# Reshaping an antibody against a bacterial DUF1508 protein

The surface this antibody covers is a largely polar stretch of strands and loops on a bacterial DUF1508 domain-containing protein. A short loop of small residues meets both antibody chains, while charged side chains dot the surrounding face.

The target: MENPKFELYKSSANSQYYFRLKAVNGKITLSSEGYIAKQSCKDGIASVKQNAPDEQRFERRQNNGSYTFVLKARNGEIIGRSQSYTSPASRDTGIDSVKEDAPNATVDDLC

The starting antibody Fv: VH: QVQLVQSGPEVKKPGTSMKISCKASGFDFTDRPIQWVRQARGQRLEWIGWINPKSGETNYAQKFQERVTITRDMSTSTAYMELSSLRSEDTAVYYCAAPGPYNSGLAYWGQGTLVTVSS VL: DIQMTQSPSSLSASVGDRVTITCRASQSIDYKLNWYQQKPGRAPKLLIYAADLLQSGVPSRFSGSGSGTDFTLTISSLQPEDFATYYCQQGFSPPLTFGQGTKLEIK

Predicted structure:
């Protein structure tokens, strides 16, 4: 029953729409920032699906022992961000999870 | 260039109302929620509420719920914040602010409007 | 309400110093933490959003880290223009709340 999925939701903090990608184990592997329109958020999901297979779209980051990554569209815009990891290895596993899961993940509309 | 330009300073008596305007330019007004924040001298920033300009939906901090009204006029790209039943502790600089295009951080701020409430 | 506690309340440092400011949330706010710089008489300026992402136009000497309840802002080499008050702010749930601020002064 546990397939990777995007969850689409609206935040009461700012009235914007967000998505997050969940792995089979329920862990969030990629999160968006806010979109004012729901359709723009759906387009963001489509962009993640298109870009996630391409290793060149991932940018690895580190700061004070925290390891993260962002996923970028072709135009350089950040379309998703990771959680913080405690090691480069676990961050790289997170990248692999997004590459594997995103292209075929279903979308669960929680709005 | 994105700008939020607020109306000028006001001096008010207790028990009256004030209404601040926040005119947006340099972006599609319906693309970003407009948030309102105030800061009394020497105090931390305090959130008042937001409006979604597209829908008109609002959310207010409970502290202000019974006294605040946030509105917008889409034809002029202007948000408004009105606070009624003013007290001396409402003396503060009031800001409108908006997020950037791809994040929820408040990247754009109005210049601030000083409202002084004195008896 | 989610309370945001900054530490220290103030600090003095010299140009070139590495400065670290902390922010603790009273409950988990995931990564929805923003950092602002405010100079006297000016509106706040966004530095960091989503805990560790640098706002466009902000110098790379600024960085953020953390998730959940514990967050840090780091200035790797303090410059004269960095004297200001710094605020953290949670964007997780209403009411949106700010820390008390950290005033950074030159030695």
């Amino acid at each position: 029953m546990e397939n990777p999925k995007f969850e689409l939701y609206k935040s009461s903090a700012n009235s914007q729409y967000y998505f997050r990608l969940k792995a089979v184990n329920g862990k969030i592997t990629l999160s968006s920032e806010g979109y004012i329109a729901k359709q723009s958020c759906k387009d963001g999901i489509a962009s993640v699906k298109q870009n996630a297979p391409d290793e060149q779209r991932f940018e690895r980051r580190q700061n004070n022992g925290s390891y993260t990554f962002v996923l970028k569209a072709r135009n350089g815009e950040i379309i998703g961000r990771s959680q913080s990891y405690t090691s480069p290895a676990s961050r790289d596993t997170g990248i692999d999870s997004v590459k594997e899961d995103a292209p075929n993940a279903t979308v669960d509309d929680l709005c | 260039q994105v700008q939020l330009v607020q109306s000028g300073p006001e001096v008010k008596k207790p028990g009256t109302s004030m209404k601040i305007s926040c005119k947006a330019s340099g972006f599609d007004f319906t693309d970003r929620p407009i948030q309102w924040v105030r800061q009394a001298r020497g105090q931390r920033l305090e959130w008042i509420g937001w409006i979604n300009p597209k829908s008109g939906e609002t959310n207010y901090a409970q502290k202000f719920q019974e006294r605040v009204t946030i509105t917008r006029d889409m034809s002029t790209s202007t948000a408004y914040m009105e606070l009624s039943s003013l007290r001396s502790e409402d003396t503060a600089v009031y800001y409108c602010a908006a997020p950037g295009p791809y994040n929820s951080g408040l990247a754009y701020w109005g210049q601030g409007t000083l409202v002084t409430v004195s008896s | 309400d989610i309370q945001m506690t900054q530490s220290p309340s103030s600090l003095s440092a010299s140009v070139g110093d590495r400065v670290t400011i902390t922010c603790r949330a009273s409950q988990s706010i995931d990564y929805k933490l923003n950092w602002y710089q405010q100079k006297p008489g000016r509106a706040p300026k966004l530095l960091i959003y989503a805990a560790d992402l640098l706002q466009s136009g902000v110098p790379s000497r600024f960085s953020g880290s953390g998730s959940g309840t514990d967050f840090t802002l780091t200035i790797s080499s303090l410059q004269p223009e960095d004297f200001a008050t710094y605020y953290c702010q949670q964007g997780f749930s209403p009411p949106l709340t700010f820390g008390q601020g950290t005033k950074l002064e030159i030695k």

Binder residues carry H: for the heavy chain or L: for the light chain, and target residues have no prefix. Numbering is sequential along each chain. Every structure and outcome here is computed, and none is measured in the lab.

At the outset, H:W50, L:P94 and L:L96 gather around the target's S12–S15 segment. H:E57 pairs with K10, L:D52 pairs with R81, and the light-chain framework reaches N63 and N64. Each design is compared with the baseline, the best design so far.

## L:L96R

Does L:L96R help, hurt or make no difference? It is predicted to hurt badly.

This CDR-L3 leucine rests against A13, and with arginine the model cannot place the antibody reliably. A long, charged side chain is probably a poor partner for alanine's methyl group. The starting design remains the baseline.

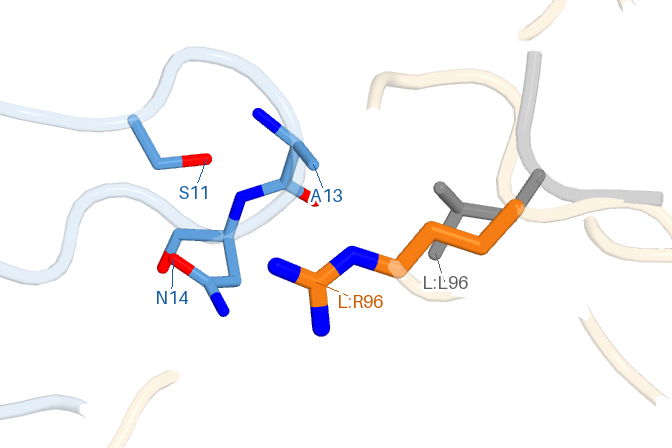
L:L96R laid onto the earlier pose near S11, A13 and N14, with the old side chain gray, the new one orange and target residues blue. Throughout, dashed lines are the polar contacts of just the one model drawn; only those that persist from model to model count as bonds in the text.

## L:P94A

Is it correct that L:P94A outperforms the baseline? Yes, it is predicted to bind better.

The CDR-L3 proline lies against S12 and A13. Alanine keeps the S12 contact and adds a hydrogen bond to it through its own backbone, plausibly because it has the amide hydrogen that proline lacks.

Elsewhere, H:Q35 gains a hydrogen bond to the A13 backbone and H:N52 meets I36, while H:N103 and L:Y49 leave E33. The swap joins the baseline.

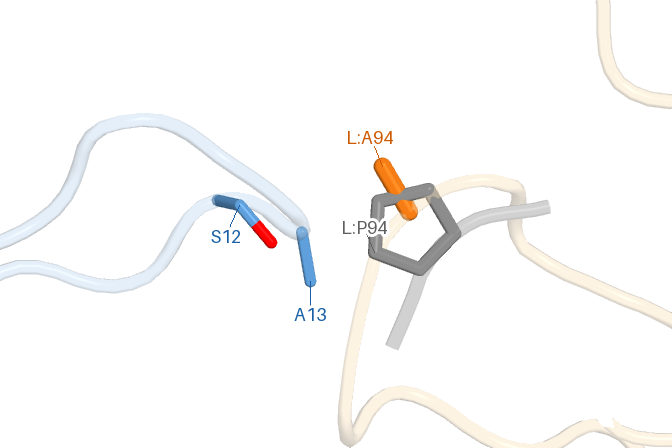
L:P94A beside S12 and A13.

## L:D30F

Would L:D30F leave binding unaffected? Yes, the prediction is essentially unchanged.

The CDR-L1 aspartate has no consistent partner, and phenylalanine only grazes I28 and Q83. L:K32 also loses its hydrogen bond to Y9. The ring seems to bury too little surface to matter here, and the baseline stays.

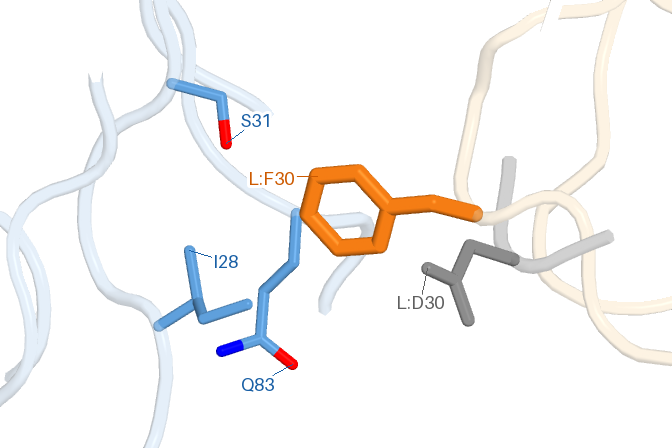
L:D30F near I28, S31 and Q83.

## H:E57L

Where does H:E57L belong: stronger binder, weaker binder or no change? It is a weaker binder in the model.

Glutamate in CDR-H2 forms a salt bridge with K10, whereas leucine merely brushes the lysine. A hydrogen bond from L:S63 to N63 appears, but apparently cannot make up for the missing charge pair. The glutamate stays.

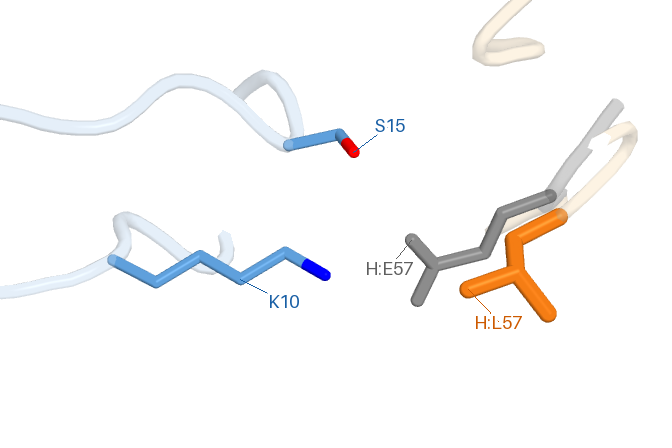
H:E57L with K10 and S15.

## H:S104R

Does H:S104R strengthen or weaken the complex? It is predicted to weaken it.

This CDR-H3 serine hydrogen-bonds to E33 through its backbone. Arginine might look like a natural partner for that glutamate, yet the variant has no trustworthy pose. The position may lack room for a long side chain, though the contacts cannot confirm it. The swap is dropped.

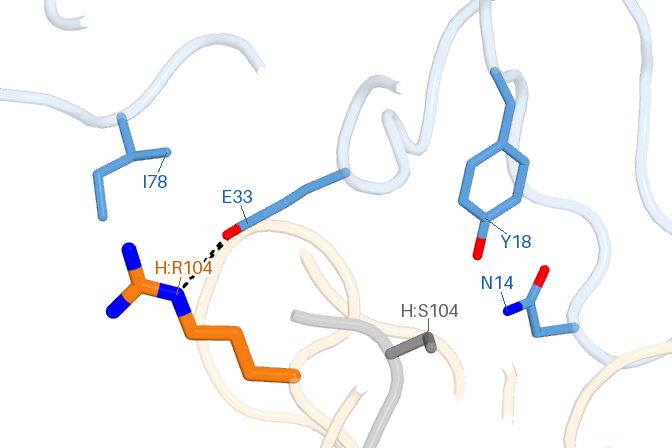
H:S104R among N14, Y18, E33 and I78.

## H:Y102K + L:D30F + L:Y31I

A colleague expects H:Y102K + L:D30F + L:Y31I to bind more poorly than the baseline; is that so? No, it is predicted to bind more strongly.

In CDR-H3, H:Y102 leans on E33 and E77 and hydrogen-bonds to E77. Lysine trades this for a salt bridge with E77. In CDR-L1, L:Y31 touches and hydrogen-bonds to S31, whereas isoleucine lies along R81. L:F30 now settles against I28, S31 and Q83.

L:S67 gains contact with S84 and a hydrogen bond to its backbone, while the H:N52–I36 and L:K32–Y9 contacts go. Since L:D30F alone was neutral, the smaller neighbor may let its ring seat properly, but no single swap can take the credit. All three enter the baseline.

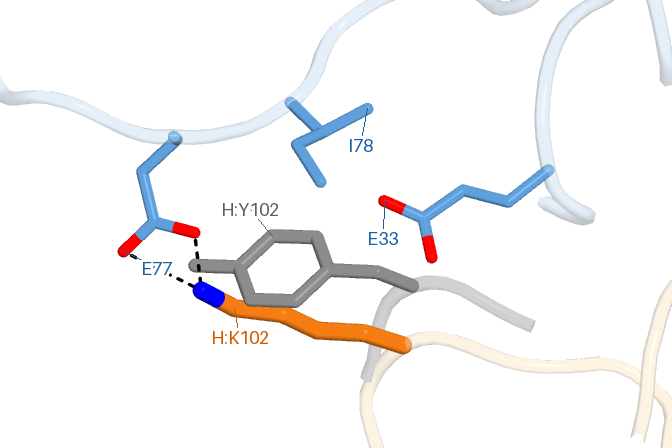
H:Y102K with E33, E77 and I78.

## H:P33K

How does H:P33K rate: helpful, harmful or neutral? It is very harmful in the prediction.

The CDR-H1 proline sits against N14 and Q16, and lysine leaves the docking uncertain. Proline's compact ring may supply both a close fit and a loop shape that lysine cannot reproduce. Proline is retained.

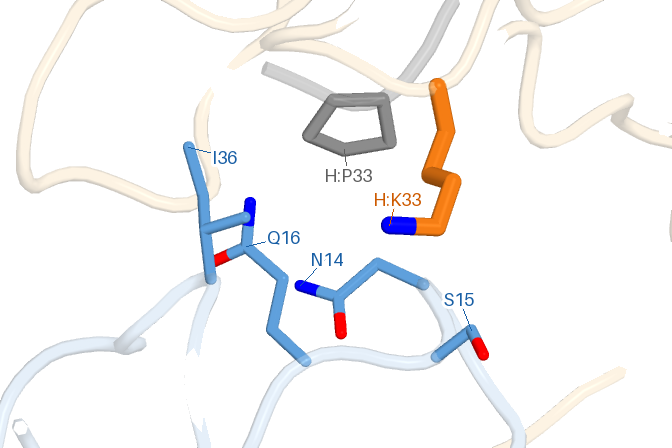
H:P33K near N14, S15, Q16 and I36.

## L:I31V

Is it fair to say L:I31V beats the baseline? No, the two are predicted to be on par.

Valine lies against R81 just as isoleucine does. Both are branched and nonpolar, and isoleucine's extra carbon appears dispensable. The baseline keeps isoleucine.

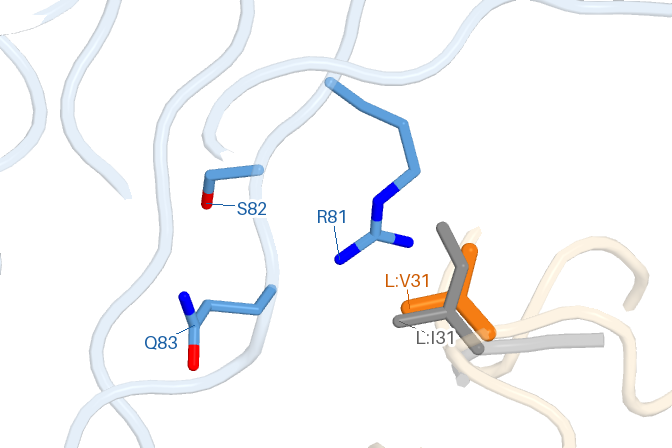
L:I31V beside R81, S82 and Q83.

## H:P33Y + L:G91L + L:A94I

Would binding be untouched by H:P33Y + L:G91L + L:A94I? No, it is expected to drop sharply.

In the baseline, H:P33 meets N14 and Q16, L:G91 in CDR-L3 skims A13, and L:A94 bonds to S12. All three swaps add bulk around the same target loop, and no dependable pose emerges. Crowding is a reasonable guess, though the blame cannot be divided. None is kept.

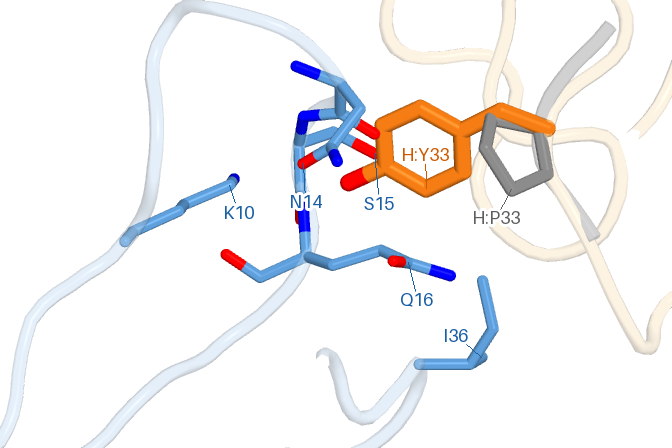
H:P33Y laid onto the earlier pose near K10, N14, S15, Q16 and I36.

## H:P33A + H:K54S + L:A94L

Is H:P33A + H:K54S + L:A94L a stronger binder, a weaker one or no different? The model makes it much weaker.

H:K54 in CDR-H2 has no lasting target contact, but the other swaps remove the proline beside N14 and enlarge the alanine beside S12. Again the model cannot settle on a pose. Either change could be responsible, and an indirect effect of H:K54S cannot be excluded. The baseline holds.

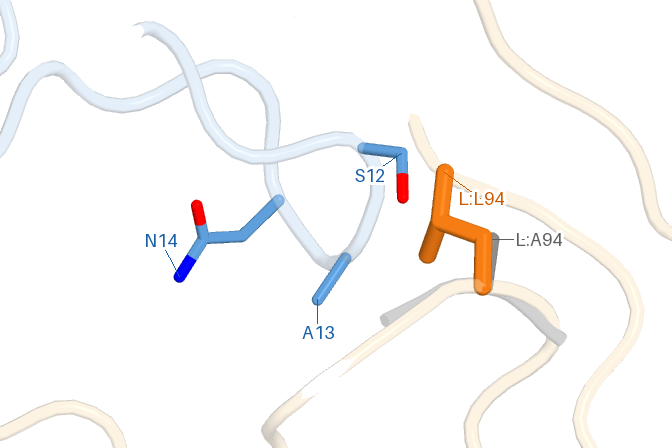
L:A94L laid onto the earlier pose beside S12, A13 and N14.

## H:D31G + H:S104M + L:L53K

Does H:D31G + H:S104M + L:L53K tighten or loosen the complex? It is predicted to loosen it greatly.

H:D31 in CDR-H1 lightly touches Q16 and I36, and glycine keeps only the I36 contact. H:S104, by now just skimming N14 and Y18, becomes a methionine with no regular partner. In CDR-L2, leucine grazes R61 and R81, while lysine presses on R81 and brings positive charge close to both arginines.

R81 loses its hydrogen bond to the L:A50 backbone and its salt bridge with L:D52, although L:F30 gains S82 and L:S67 gains Q83. Repulsion is a plausible contributor, but it is not tested alone. The swaps are discarded.

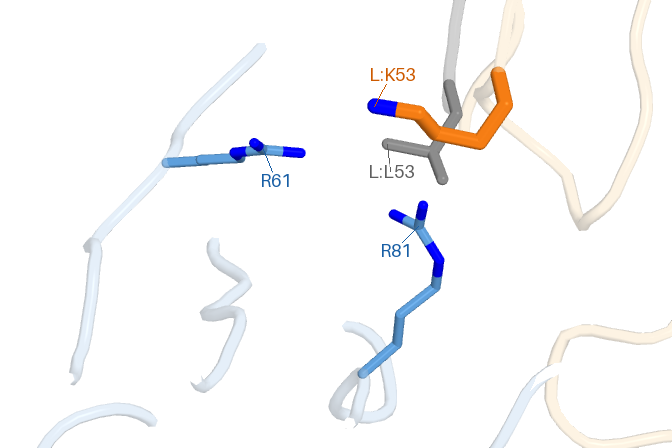
L:L53K with R61 and R81.

## L:S93N

Is a colleague right to suspect that L:S93N weakens binding? No, predicted binding is comparable.

Serine and asparagine both make only glancing contact with S12 and A13 from this CDR-L3 position. L:S67 picks up Q83 with no evident benefit, so the baseline is unchanged.

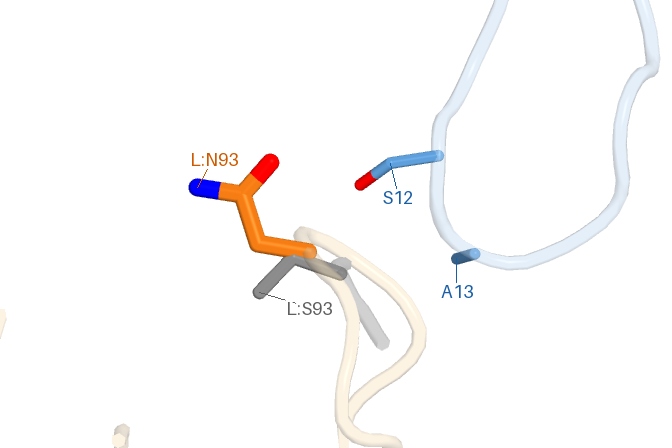
L:S93N near S12 and A13.

## H:W50L + H:N52V + L:D52L

Is H:W50L + H:N52V + L:D52L a help, a hindrance or neither? It is a large predicted hindrance.

H:W50 in CDR-H2 spans S12 through S15 and hydrogen-bonds to the backbone of S12 and A13. H:N52 bonds to S15, and L:D52 in CDR-L2 pairs with R81. The aliphatic replacements can make none of these side-chain bonds, which may be why no convincing pose remains. Their separate effects are unknown, and all are set aside.

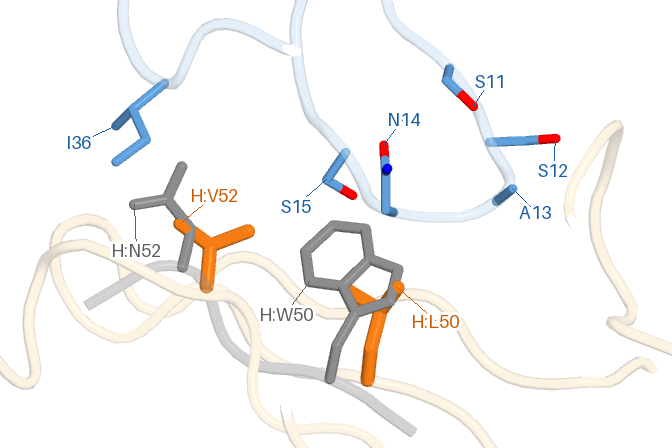
H:W50L + H:N52V near S11, S12, A13, N14, S15 and I36.

## H:W50Q

Would it be correct to rank H:W50Q above the baseline? No, it is predicted to fall far below.

Changing the tryptophan alone is enough to leave the pose unresolved. Glutamine can donate hydrogen bonds, but lacks the broad ring that covers S12 through S15. That combination of surface and bonding probably matters, and tryptophan stays.

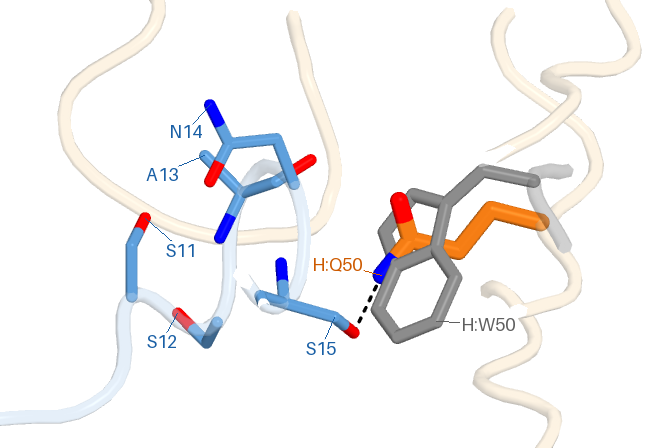
H:W50Q beside S11, S12, A13, N14 and S15.

## L:L53V

Does L:L53V leave binding as it is? No, predicted binding rises substantially.

Leucine brushes R61 and R81, while the shorter valine brushes only R81. L:S67 gains Q83, and R81 loses both the L:A50 hydrogen bond and the L:D52 salt bridge.

These contacts do not explain the gain. A small, uncharged residue may simply sit more easily beside the arginines. The same R81 bonds vanished in the design containing L:L53K, so their loss alone is unlikely to explain that setback. Valine joins the baseline.

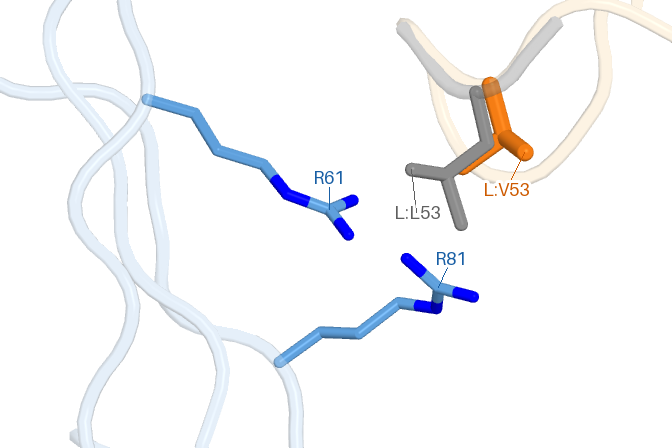
L:L53V with R61 and R81.

## H:L106F

Should H:L106F be filed as stronger, weaker or unchanged? It is unchanged in the prediction.

Neither leucine nor phenylalanine at this CDR-H3 position keeps contact with the target, so the larger ring has no obvious way to contribute. Leucine remains.

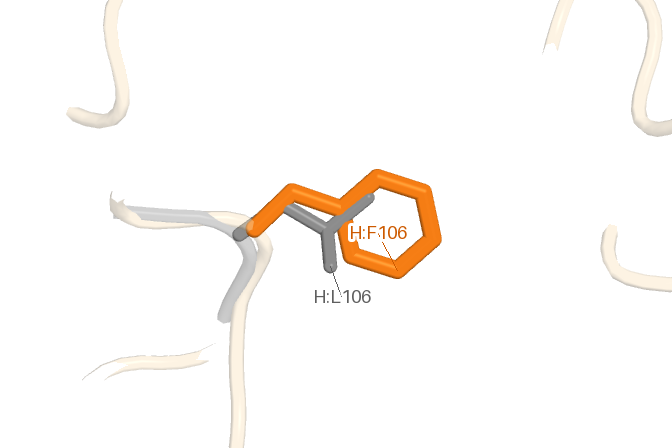
H:L106F, with no target residue close enough to be drawn.

## What this target wants from a binder

The best design carries H:Y102K + L:D30F + L:Y31I + L:L53V + L:P94A. It is predicted to bind far better than the starting antibody, with a confidently modelled interface.

Its sequence: VH: QVQLVQSGPEVKKPGTSMKISCKASGFDFTDRPIQWVRQARGQRLEWIGWINPKSGETNYAQKFQERVTITRDMSTSTAYMELSSLRSEDTAVYYCAAPGPKNSGLAYWGQGTLVTVSS VL: DIQMTQSPSSLSASVGDRVTITCRASQSIFIKLNWYQQKPGRAPKLLIYAADVLQSGVPSRFSGSGSGTDFTLTISSLQPEDFATYYCQQGFSAPLTFGQGTKLEIK

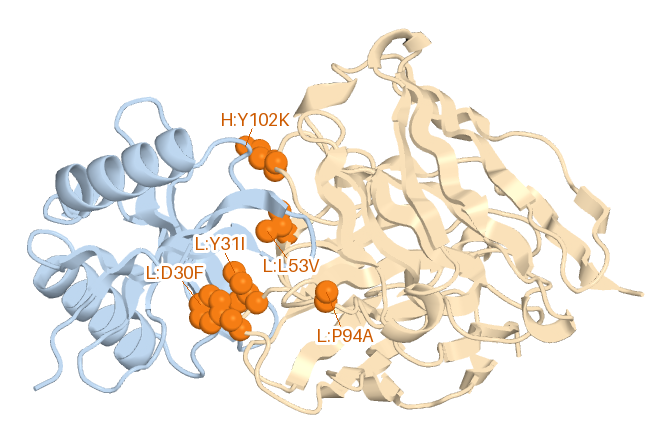
The whole final complex, with the target pale blue, the binder pale orange and side chains that differ from the start as orange spheres.

Above all, the predictions favor a close fit around S12–Q16. That means tryptophan at H:50, proline at H:33, nonpolar leucine at L:96 and a small alanine at L:94 with its backbone free to bond. H:Q35, H:N52 and H:N59 add hydrogen bonds, and an acidic H:57 complements K10.

Toward I28 and R81–S84, they favor phenylalanine at L:30 alongside isoleucine or valine at L:31, with a compact valine at L:53. Lysine at H:102 belongs to the favored combination, although in the final model it rests against E33 and its E77 salt bridge is absent. The light-chain framework adds hydrogen bonds to N63, N64 and S84.

The predictions argue against arginine at L:96 or H:104, lysine at H:33, and giving up H:W50 or H:E57. More tentatively, since the evidence comes from combined swaps, they discourage extra bulk at L:91 and L:94 and positive charge beside R61 and R81.